The target is ribonuclease Z from Lutibacter sp., possibly just one domain of it.

Target sequence: MKITKTDNYLLIKPNGGSITEFVEKLIKEEKLIKENNLILDISEKFNTDFLNLNVFLPLNKQHKQNGTSFVIIFNNAFEEDLLDELDIVPTLTEAIDIIEMDNISRDLGF

Starting nanobody, numbered sequentially along the chain: EVQLQESGGGLVQAGGSLRLSCAASGRTSGIYMYGWFRQAPGKEREFVAEIKWSSSNTYYADSVKGRFTISRDNAKNTVYLQMNSLKPEDTAVYYCAALVKGDPASVYWGQGTQVTVSS

The two are predicted to dock like this:
């Protein structure tokens, strides 16, 4: 997986293997993931008709517990029920906007 | 400007249920998220629940998980807090808050509604 670190978030892209293998690698990097806002750009590598994004729910819960943001860039079909739990957006610009608003909300006591 | 008005507070016996409402008016199109907070006498205000506008993503304080549910009705510009299995420890003034996009971003607070849970 390819990791780009910024002052405000980690941008992570898969570079091979299955989605399950990708999630396992993310979980193994738990200290890095827990301490940072995270943007997963999976739009290009796993661009199928329907991708099971439920695999990301454990990571999302971990970020909620740590007070960091977890955002997925994905622009193909998925279960709409996941929008009750996950921040899924079609572009990097929208993902960055979510990170910035979440940081503001935390600073204001949300 | 956004105005928030809470309602639905009152006296309820332990184990009972109560539904709070928060009606938003004014320039509501910029709202990013709503929150419910509470403050018991002599204590600091604490977070209860939040809901994002765009993703419907919700989050709860550990003390209320499984008992409280935040929801919204976009047509009415209203956010709800369904409180089940109420305990005396839930007694507090409950405040609705809205975080509004802007430069700078702004937070708006309601006046609060009293919830009293008797044993």
């Amino acid at each position: 997986m390819k990791i780009t670190k910024t002052d405000n978030y980690l941008l992570i892209k898969p570079n091979g293997g299955s989605i399950t293998e990708f999630v396992e690698k993310l979980i193994k990097e738990e200290k890095l993931i827990k301490e940072n806002n995270l943007i997963l750009d999976i739009s290009e590598k796993f661009n199928t008709d329907f991708l099971n994004l439920n695999v990301f729910l454990p990571l999302n819960k971990q970020h909620k517990q740590n007070g960091t943001s977890f955002v997925i860039i994905f622009n193909n079909a998925f279960e709409e029920d996941l929008l009750d739990e996950l921040d899924i957006v079609p572009t990097l610009t929208e993902a960055i906007d979510i990170i910035e608003m979440d940081n503001i909300s935390r600073d204001l006591g949300f | 400007e956004v105005q928030l008005q809470e309602s639905g507070g009152g006296l309820v016996q332990a184990g009972g249920s109560l539904r709070l409402s928060c009606a938003a008016s004014g320039r509501t199109s910029g709202i990013y998220m709503y929150g419910w907070f509470r403050q018991a006498p002599g204590k600091e205000r604490e977070f209860v629940a939040e809901i994002k506008w765009s993703s419907s993503n919700t989050y709860y304080a550990d003390s209320v998980k499984g008992r409280f549910t935040i929801s919204r009705d976009n047509a009415k510009n209203t956010v709800y807090l369904q409180m089940n299995s109420l305990k005396p420890e839930d007694t507090a003034v409950y405040y609705c808050a809205a975080l509004v996009k802007g430069d700078p971003a702004s937070v708006y607070w309601g006046q609060g509604t009293q919830v009293t849970v008797s044993s």

Every structure and binding effect described here is computed, and none has been measured.

The first design changes the nanobody's Leu99 to Ser, in CDR3, and predicted binding is improved. The leucine rested against the target's Met101, Ser105 and Phe110. Serine gives up Met101 but keeps Phe110 and forms a hydrogen bond to Ser105, which may be why a small polar group suits this spot. Elsewhere, the binder's Asn57 gains a backbone hydrogen bond with target Leu83, while some nonpolar contacts fall away. This design becomes the incumbent.

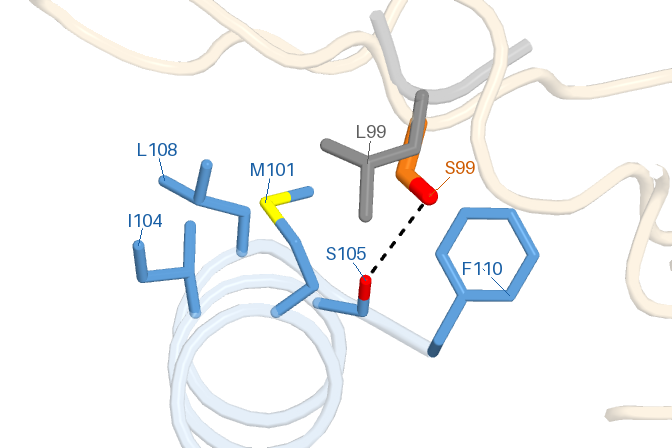
Leu99 to Ser near target Met101, Ser105 and Phe110, with the old side chain in gray, the new one in orange and target residues in blue. Here and below, any dashes link polar atoms that lie close in one sampled model; only those that persist from model to model count as bonds in the text.

Next comes Gly35 to Trp, in the binder's CDR1. Predicted affinity decreases sharply. The glycine only grazes target Phe110, and with tryptophan there is no reliable model of the complex. Glycine has no side chain, so it probably leaves room that Phe110 or the neighboring binder residues need. Gly35 stays.

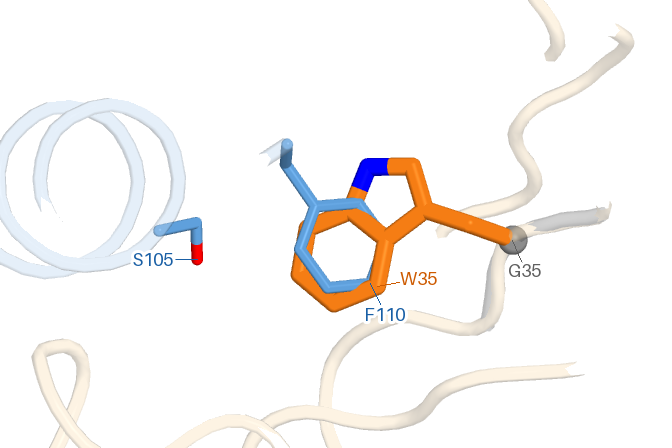
Gly35 to Trp, overlaid on the earlier pose, with target Ser105 and Phe110.

Tyr32 to Ile and Gly35 to Val in CDR1 are combined with Tyr59 to Gln in CDR2 and Ala98 to Met in CDR3. The modelled interaction gets much weaker. In the incumbent, Tyr32 lies against target Met101 and hydrogen-bonds to Asp102, a bond isoleucine cannot make. Tyr59 leans on target Lys64, while Gly35 and Ala98 just brush Phe110. The variant's placement is uncertain, and the blame cannot be divided among the changes.

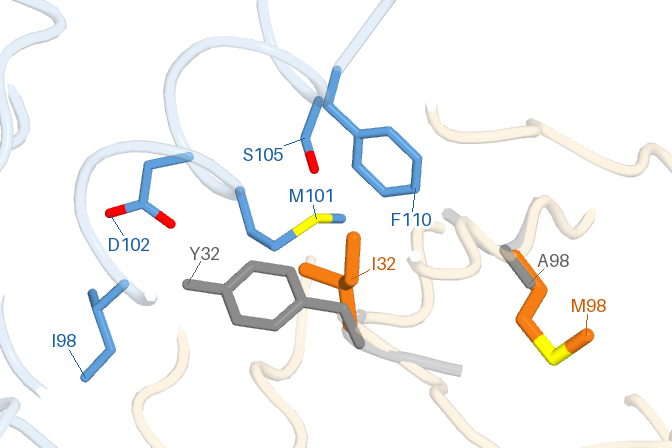
Tyr32 to Ile and Ala98 to Met, overlaid on the earlier pose, near target Met101, Asp102 and Phe110.

Changing the binder's Lys52 to His in CDR2 and Val100 to Tyr in CDR3 is predicted to impair binding severely. Lys52 forms salt bridges with target Asp87 and Asp102, despite sitting near the like charge of Lys64. Val100 hardly reaches target Met101. Histidine is shorter than lysine and mostly neutral, so lost charge pairing is a plausible cause, though the tyrosine could contribute and no dependable pose emerges.

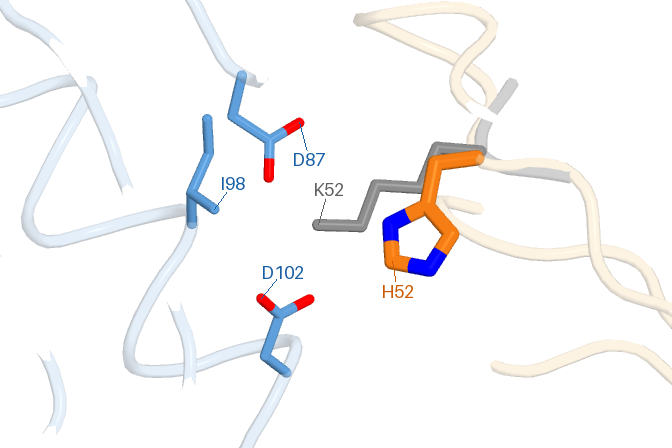
Lys52 to His, overlaid on the earlier pose, with target Asp87, Ile98 and Asp102.

With Ser55 to Met in CDR2 and Lys101 to Trp in CDR3, predicted binding is greatly reduced. The binder's Ser55 sits at the edge of target Leu83 and Asp87, and its Lys101 lies along target Met101. The changes add bulk and remove a hydroxyl and a positive charge beside an acidic surface. Either could be harmful, and the complex is too uncertain to tell which.

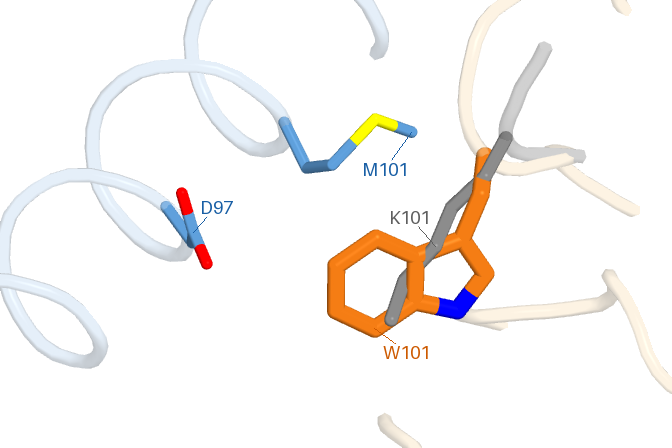
Lys101 to Trp, overlaid on the earlier pose, with target Asp97 and Met101.

The next design pairs Tyr34 to Phe in CDR1 with Ser99 to Phe in CDR3. Predicted affinity decreases steeply. Tyr34 has only marginal contact with target Phe110, whereas Ser99 touches it and hydrogen-bonds to Ser105. A ring at binder position 99 cannot make that bond and may crowd the site, but without a trustworthy pose its effect cannot be separated from that of Phe34.

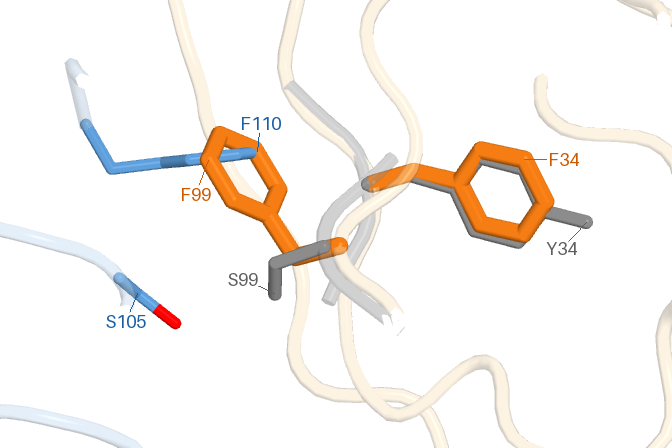
Ser99 to Phe and Tyr34 to Phe, overlaid on the earlier pose, with target Ser105 and Phe110.

Met33 to Lys in CDR1 comes together with Asn57 to Ser in CDR2, and the modelled interaction gets stronger. Lysine keeps the methionine's contact with target Phe110 and adds a salt bridge to Asp102. Ser57 retains the hydrogen bond to target Asp87 but drops the asparagine's links to Lys64, Leu83 and Glu85. Nearby, binder Asp62 pairs with target Lys61, and binder Lys65 trades a repulsion from Lys61 for a salt bridge with Glu85. Better charge matching may explain the gain, and both changes carry forward.

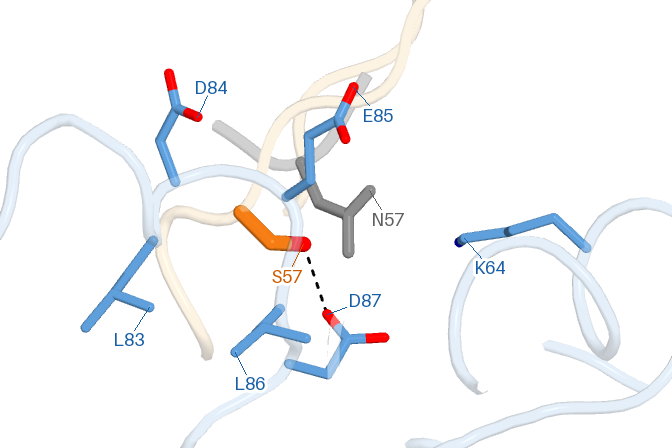
Asn57 to Ser beside target Lys64 and the stretch from Leu83 to Asp87.

Tyr59 to Arg, alone in the binder's CDR2, is predicted to impair binding badly. The tyrosine lies against target Lys64 and Glu85. Arginine might seem a good partner for the glutamate, but it also brings a positive charge toward the lysine and removes a flat aromatic surface. The model no longer settles on a binding mode, which suggests that the ring matters here.

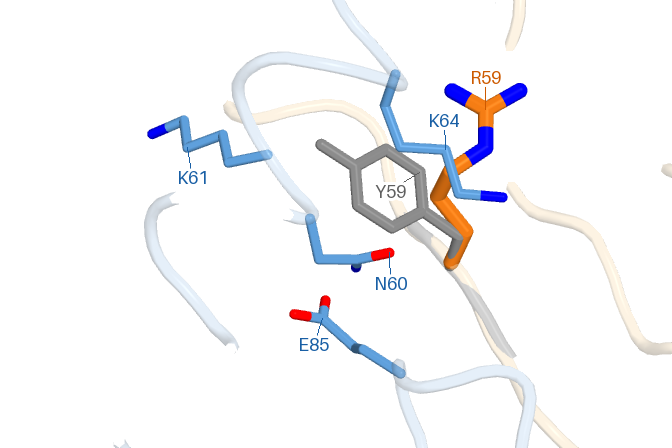
Tyr59 to Arg, overlaid on the earlier pose, with target Lys61, Lys64 and Glu85.

When Ser55 to Thr in CDR2 is paired with Ser106 to Tyr in CDR3, predicted binding is strongly reduced. In the incumbent, Ser55 hydrogen-bonds to target Asp87 and Ser106 only skims Leu108. Threonine keeps a hydroxyl, so the bulky tyrosine is the likelier culprit, although the variant gives no reliable contacts to confirm it.

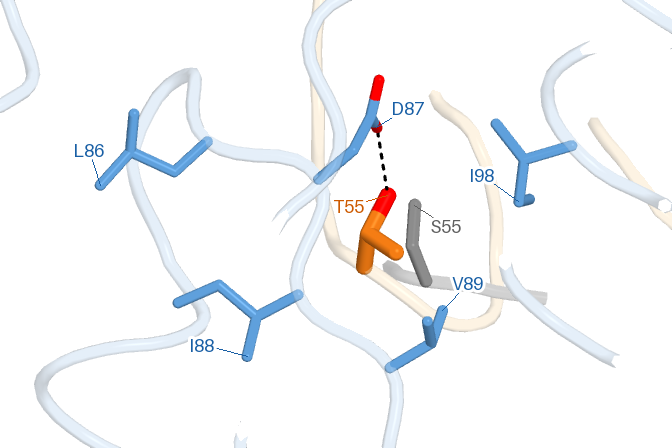
Ser55 to Thr near target Asp87, Val89 and Ile98.

Another design combines Ser54 to Leu and Ser55 to Thr in CDR2 with Ser99 to Leu and Lys101 to Arg in CDR3. Predicted affinity increases. Arg101 still lies along target Met101 and now reaches Asp97 for a salt bridge. Thr55 keeps the hydrogen bond to target Asp87 and fits more closely against it, so threonine is acceptable in this setting. Leu99 trades the serine's hydrogen bond for its original contacts with target Met101, Ser105 and Phe110. Position 54 has no consistent partner before or after.

The binder's Lys33 gains a hydrogen bond to target Ser105, perhaps covering for the lost serine. Its salt bridge to Asp102 disappears, as do those from binder Glu50 to target Lys64 and binder Asp62 to target Lys61. No single change can take the credit, and the whole set enters the incumbent.

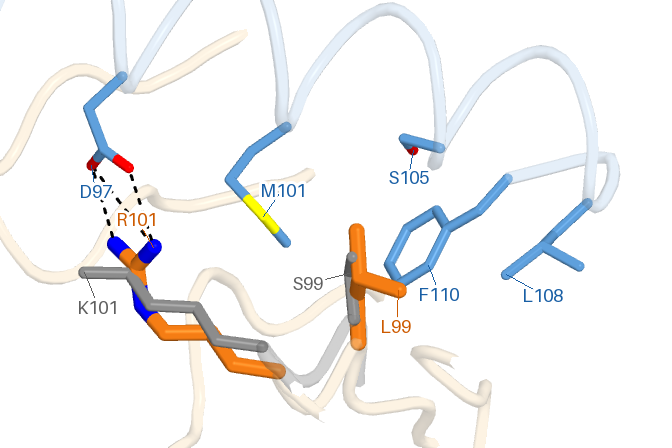
Ser99 to Leu and Lys101 to Arg, with target Asp97, Met101, Ser105 and Phe110.

Gly35 to Leu in CDR1 is tried with Glu50 to Gln in CDR2. The modelled interaction gets far weaker, and the binder's position becomes uncertain. Both original residues are at the fringe of target Phe110, and Glu50 is also near Lys64. Removing its negative charge may hurt, but the result also fits the earlier signs that binder position 35 has little room for a side chain.

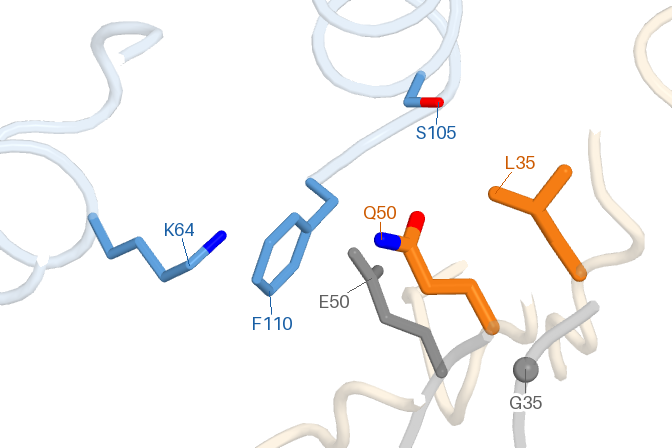
Glu50 to Gln and Gly35 to Leu, with target Lys64, Ser105 and Phe110.

With Lys33 to Trp in CDR1 and Trp53 to Val in CDR2, predicted binding is improved. Like the lysine, Trp33 hydrogen-bonds to target Ser105 and touches Phe110, but it offers a broad, rigid ring that may suit an aromatic neighbor better. Neither residue at position 53 makes lasting contact with the target. The binder's framework Trp109 now meets Phe110, while its Ala97 and Leu99 lose that contact and its Val107 leaves target Leu108. This reshuffling does not clearly explain the gain. Both changes are kept.

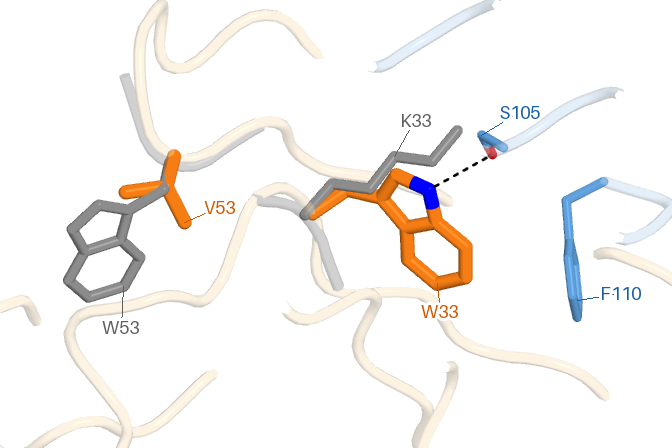
Lys33 to Trp and Trp53 to Val, with target Ser105 and Phe110.

Leu99 to Trp and Arg101 to Tyr, both in the binder's CDR3, come next. Predicted affinity decreases markedly. Leu99 fits against target Met101 and Ser105, and Arg101 touches Met101 while pairing with Asp97. The new rings probably crowd this helix, and tyrosine cannot supply the charge, but the modelled complex is too unreliable to show either effect.

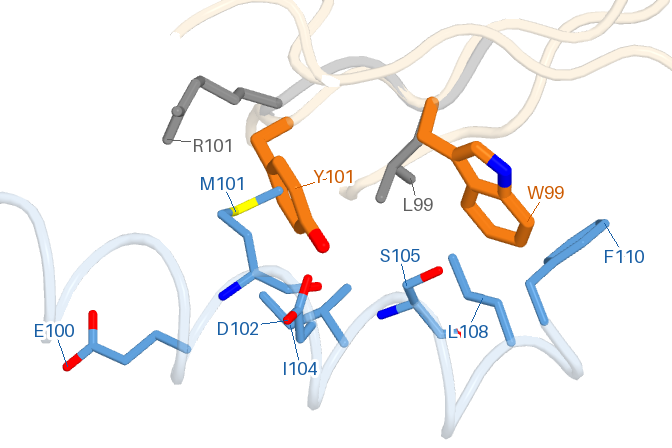
Arg101 to Tyr and Leu99 to Trp, overlaid on the earlier pose, near target Met101, Ile104 and Ser105.

On its own, Arg101 to Phe in CDR3 is predicted to impair binding greatly. Phenylalanine still lies against target Met101, but the salt bridge to Asp97 is gone. Nonpolar contact alone appears insufficient here, which fits the poor showing of the designs with tryptophan or tyrosine at this binder position. The incumbent keeps its arginine.

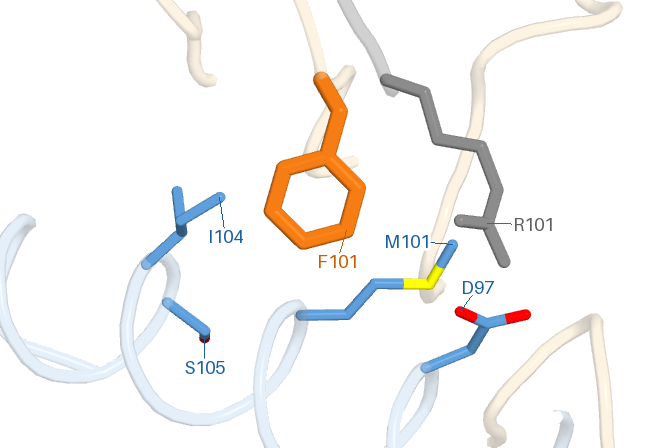
Arg101 to Phe, with target Asp97, Met101, Ile104 and Ser105.

Lys52 to His, Leu54 to Trp and Tyr59 to Trp in CDR2 are joined by Leu99 to Val in CDR3. Predicted binding is reduced by a wide margin, and no credible pose remains. In the incumbent, Lys52 pairs with target Asp87 and Asp102, Leu54 now rests on Ile98, Tyr59 meets Lys64, and Leu99 covers Met101 and Ser105. Histidine at 52 again accompanies a large loss, but any of the changes could contribute.

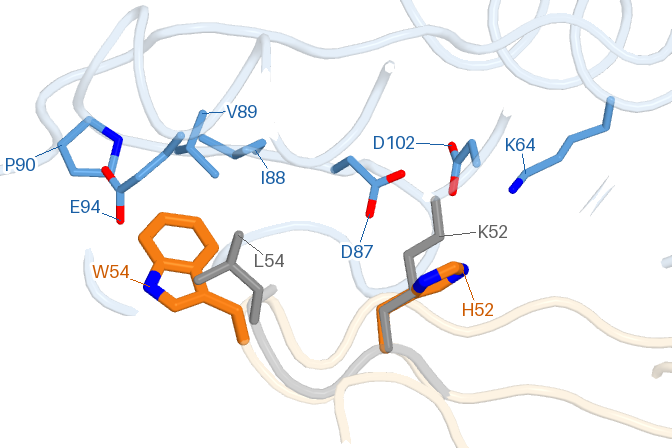
Lys52 to His and Leu54 to Trp, overlaid on the earlier pose, near target Lys64, Asp87, Val89 and Asp102.

Changing Thr55 to Asn and Ser57 to Ala in CDR2 makes the modelled interaction much weaker. Both binder hydroxyls sit against target Asp87 and hydrogen-bond to it. Alanine has no hydroxyl, and asparagine places its donor differently. The variant cannot be positioned with confidence, possibly because this grip on the aspartate is disrupted.

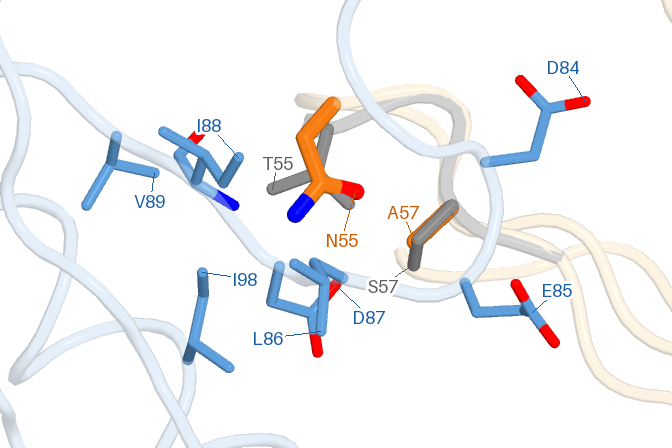
Thr55 to Asn and Ser57 to Ala, overlaid on the earlier pose, near target Glu85, Asp87 and Ile98.

The best design overall is the one that introduced Trp33 and Val53. It also carries Leu54, Thr55, Ser57 and Arg101, with position 99 back at leucine. Its interface is modelled with confidence, and its predicted binding is greatly improved over the start.

Final sequence: EVQLQESGGGLVQAGGSLRLSCAASGRTSGIYWYGWFRQAPGKEREFVAEIKVLTSSTYYADSVKGRFTISRDNAKNTVYLQMNSLKPEDTAVYYCAALVRGDPASVYWGQGTQVTVSS

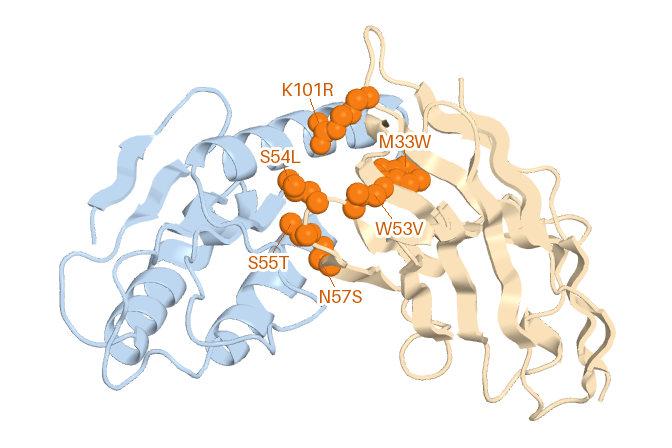
The final complex, with the target in pale blue, the binder in pale orange and side chains that differ from the start as orange spheres.

Against this target, the predictions favor positive charges and hydroxyls placed at its aspartates. The binder's Lys52 pairs with Asp87 and Asp102, Thr55 and Ser57 donate hydrogen bonds to Asp87, and Arg101 reaches Asp97. Along the target helix, they favor mixed polar and nonpolar contact: binder Tyr32 bonds to Asp102 and lies on Met101, Trp33 bonds to Ser105, and leucines at 54 and 99 cover Ile98 and Met101. Serine also works at 99. The target's terminal Phe110 takes a hydrophobic cradle of binder Trp33, Phe37, Val107 and Trp109, while its Lys64 meets the ring of binder Tyr59.

The clearest things to avoid in the binder, each tested alone, are tryptophan in place of Gly35, arginine at 59 and phenylalanine in place of Arg101. Combined changes also caution against other side chains at 35, histidine at 52, aromatic rings at 99 and removing the hydroxyls that hold target Asp87.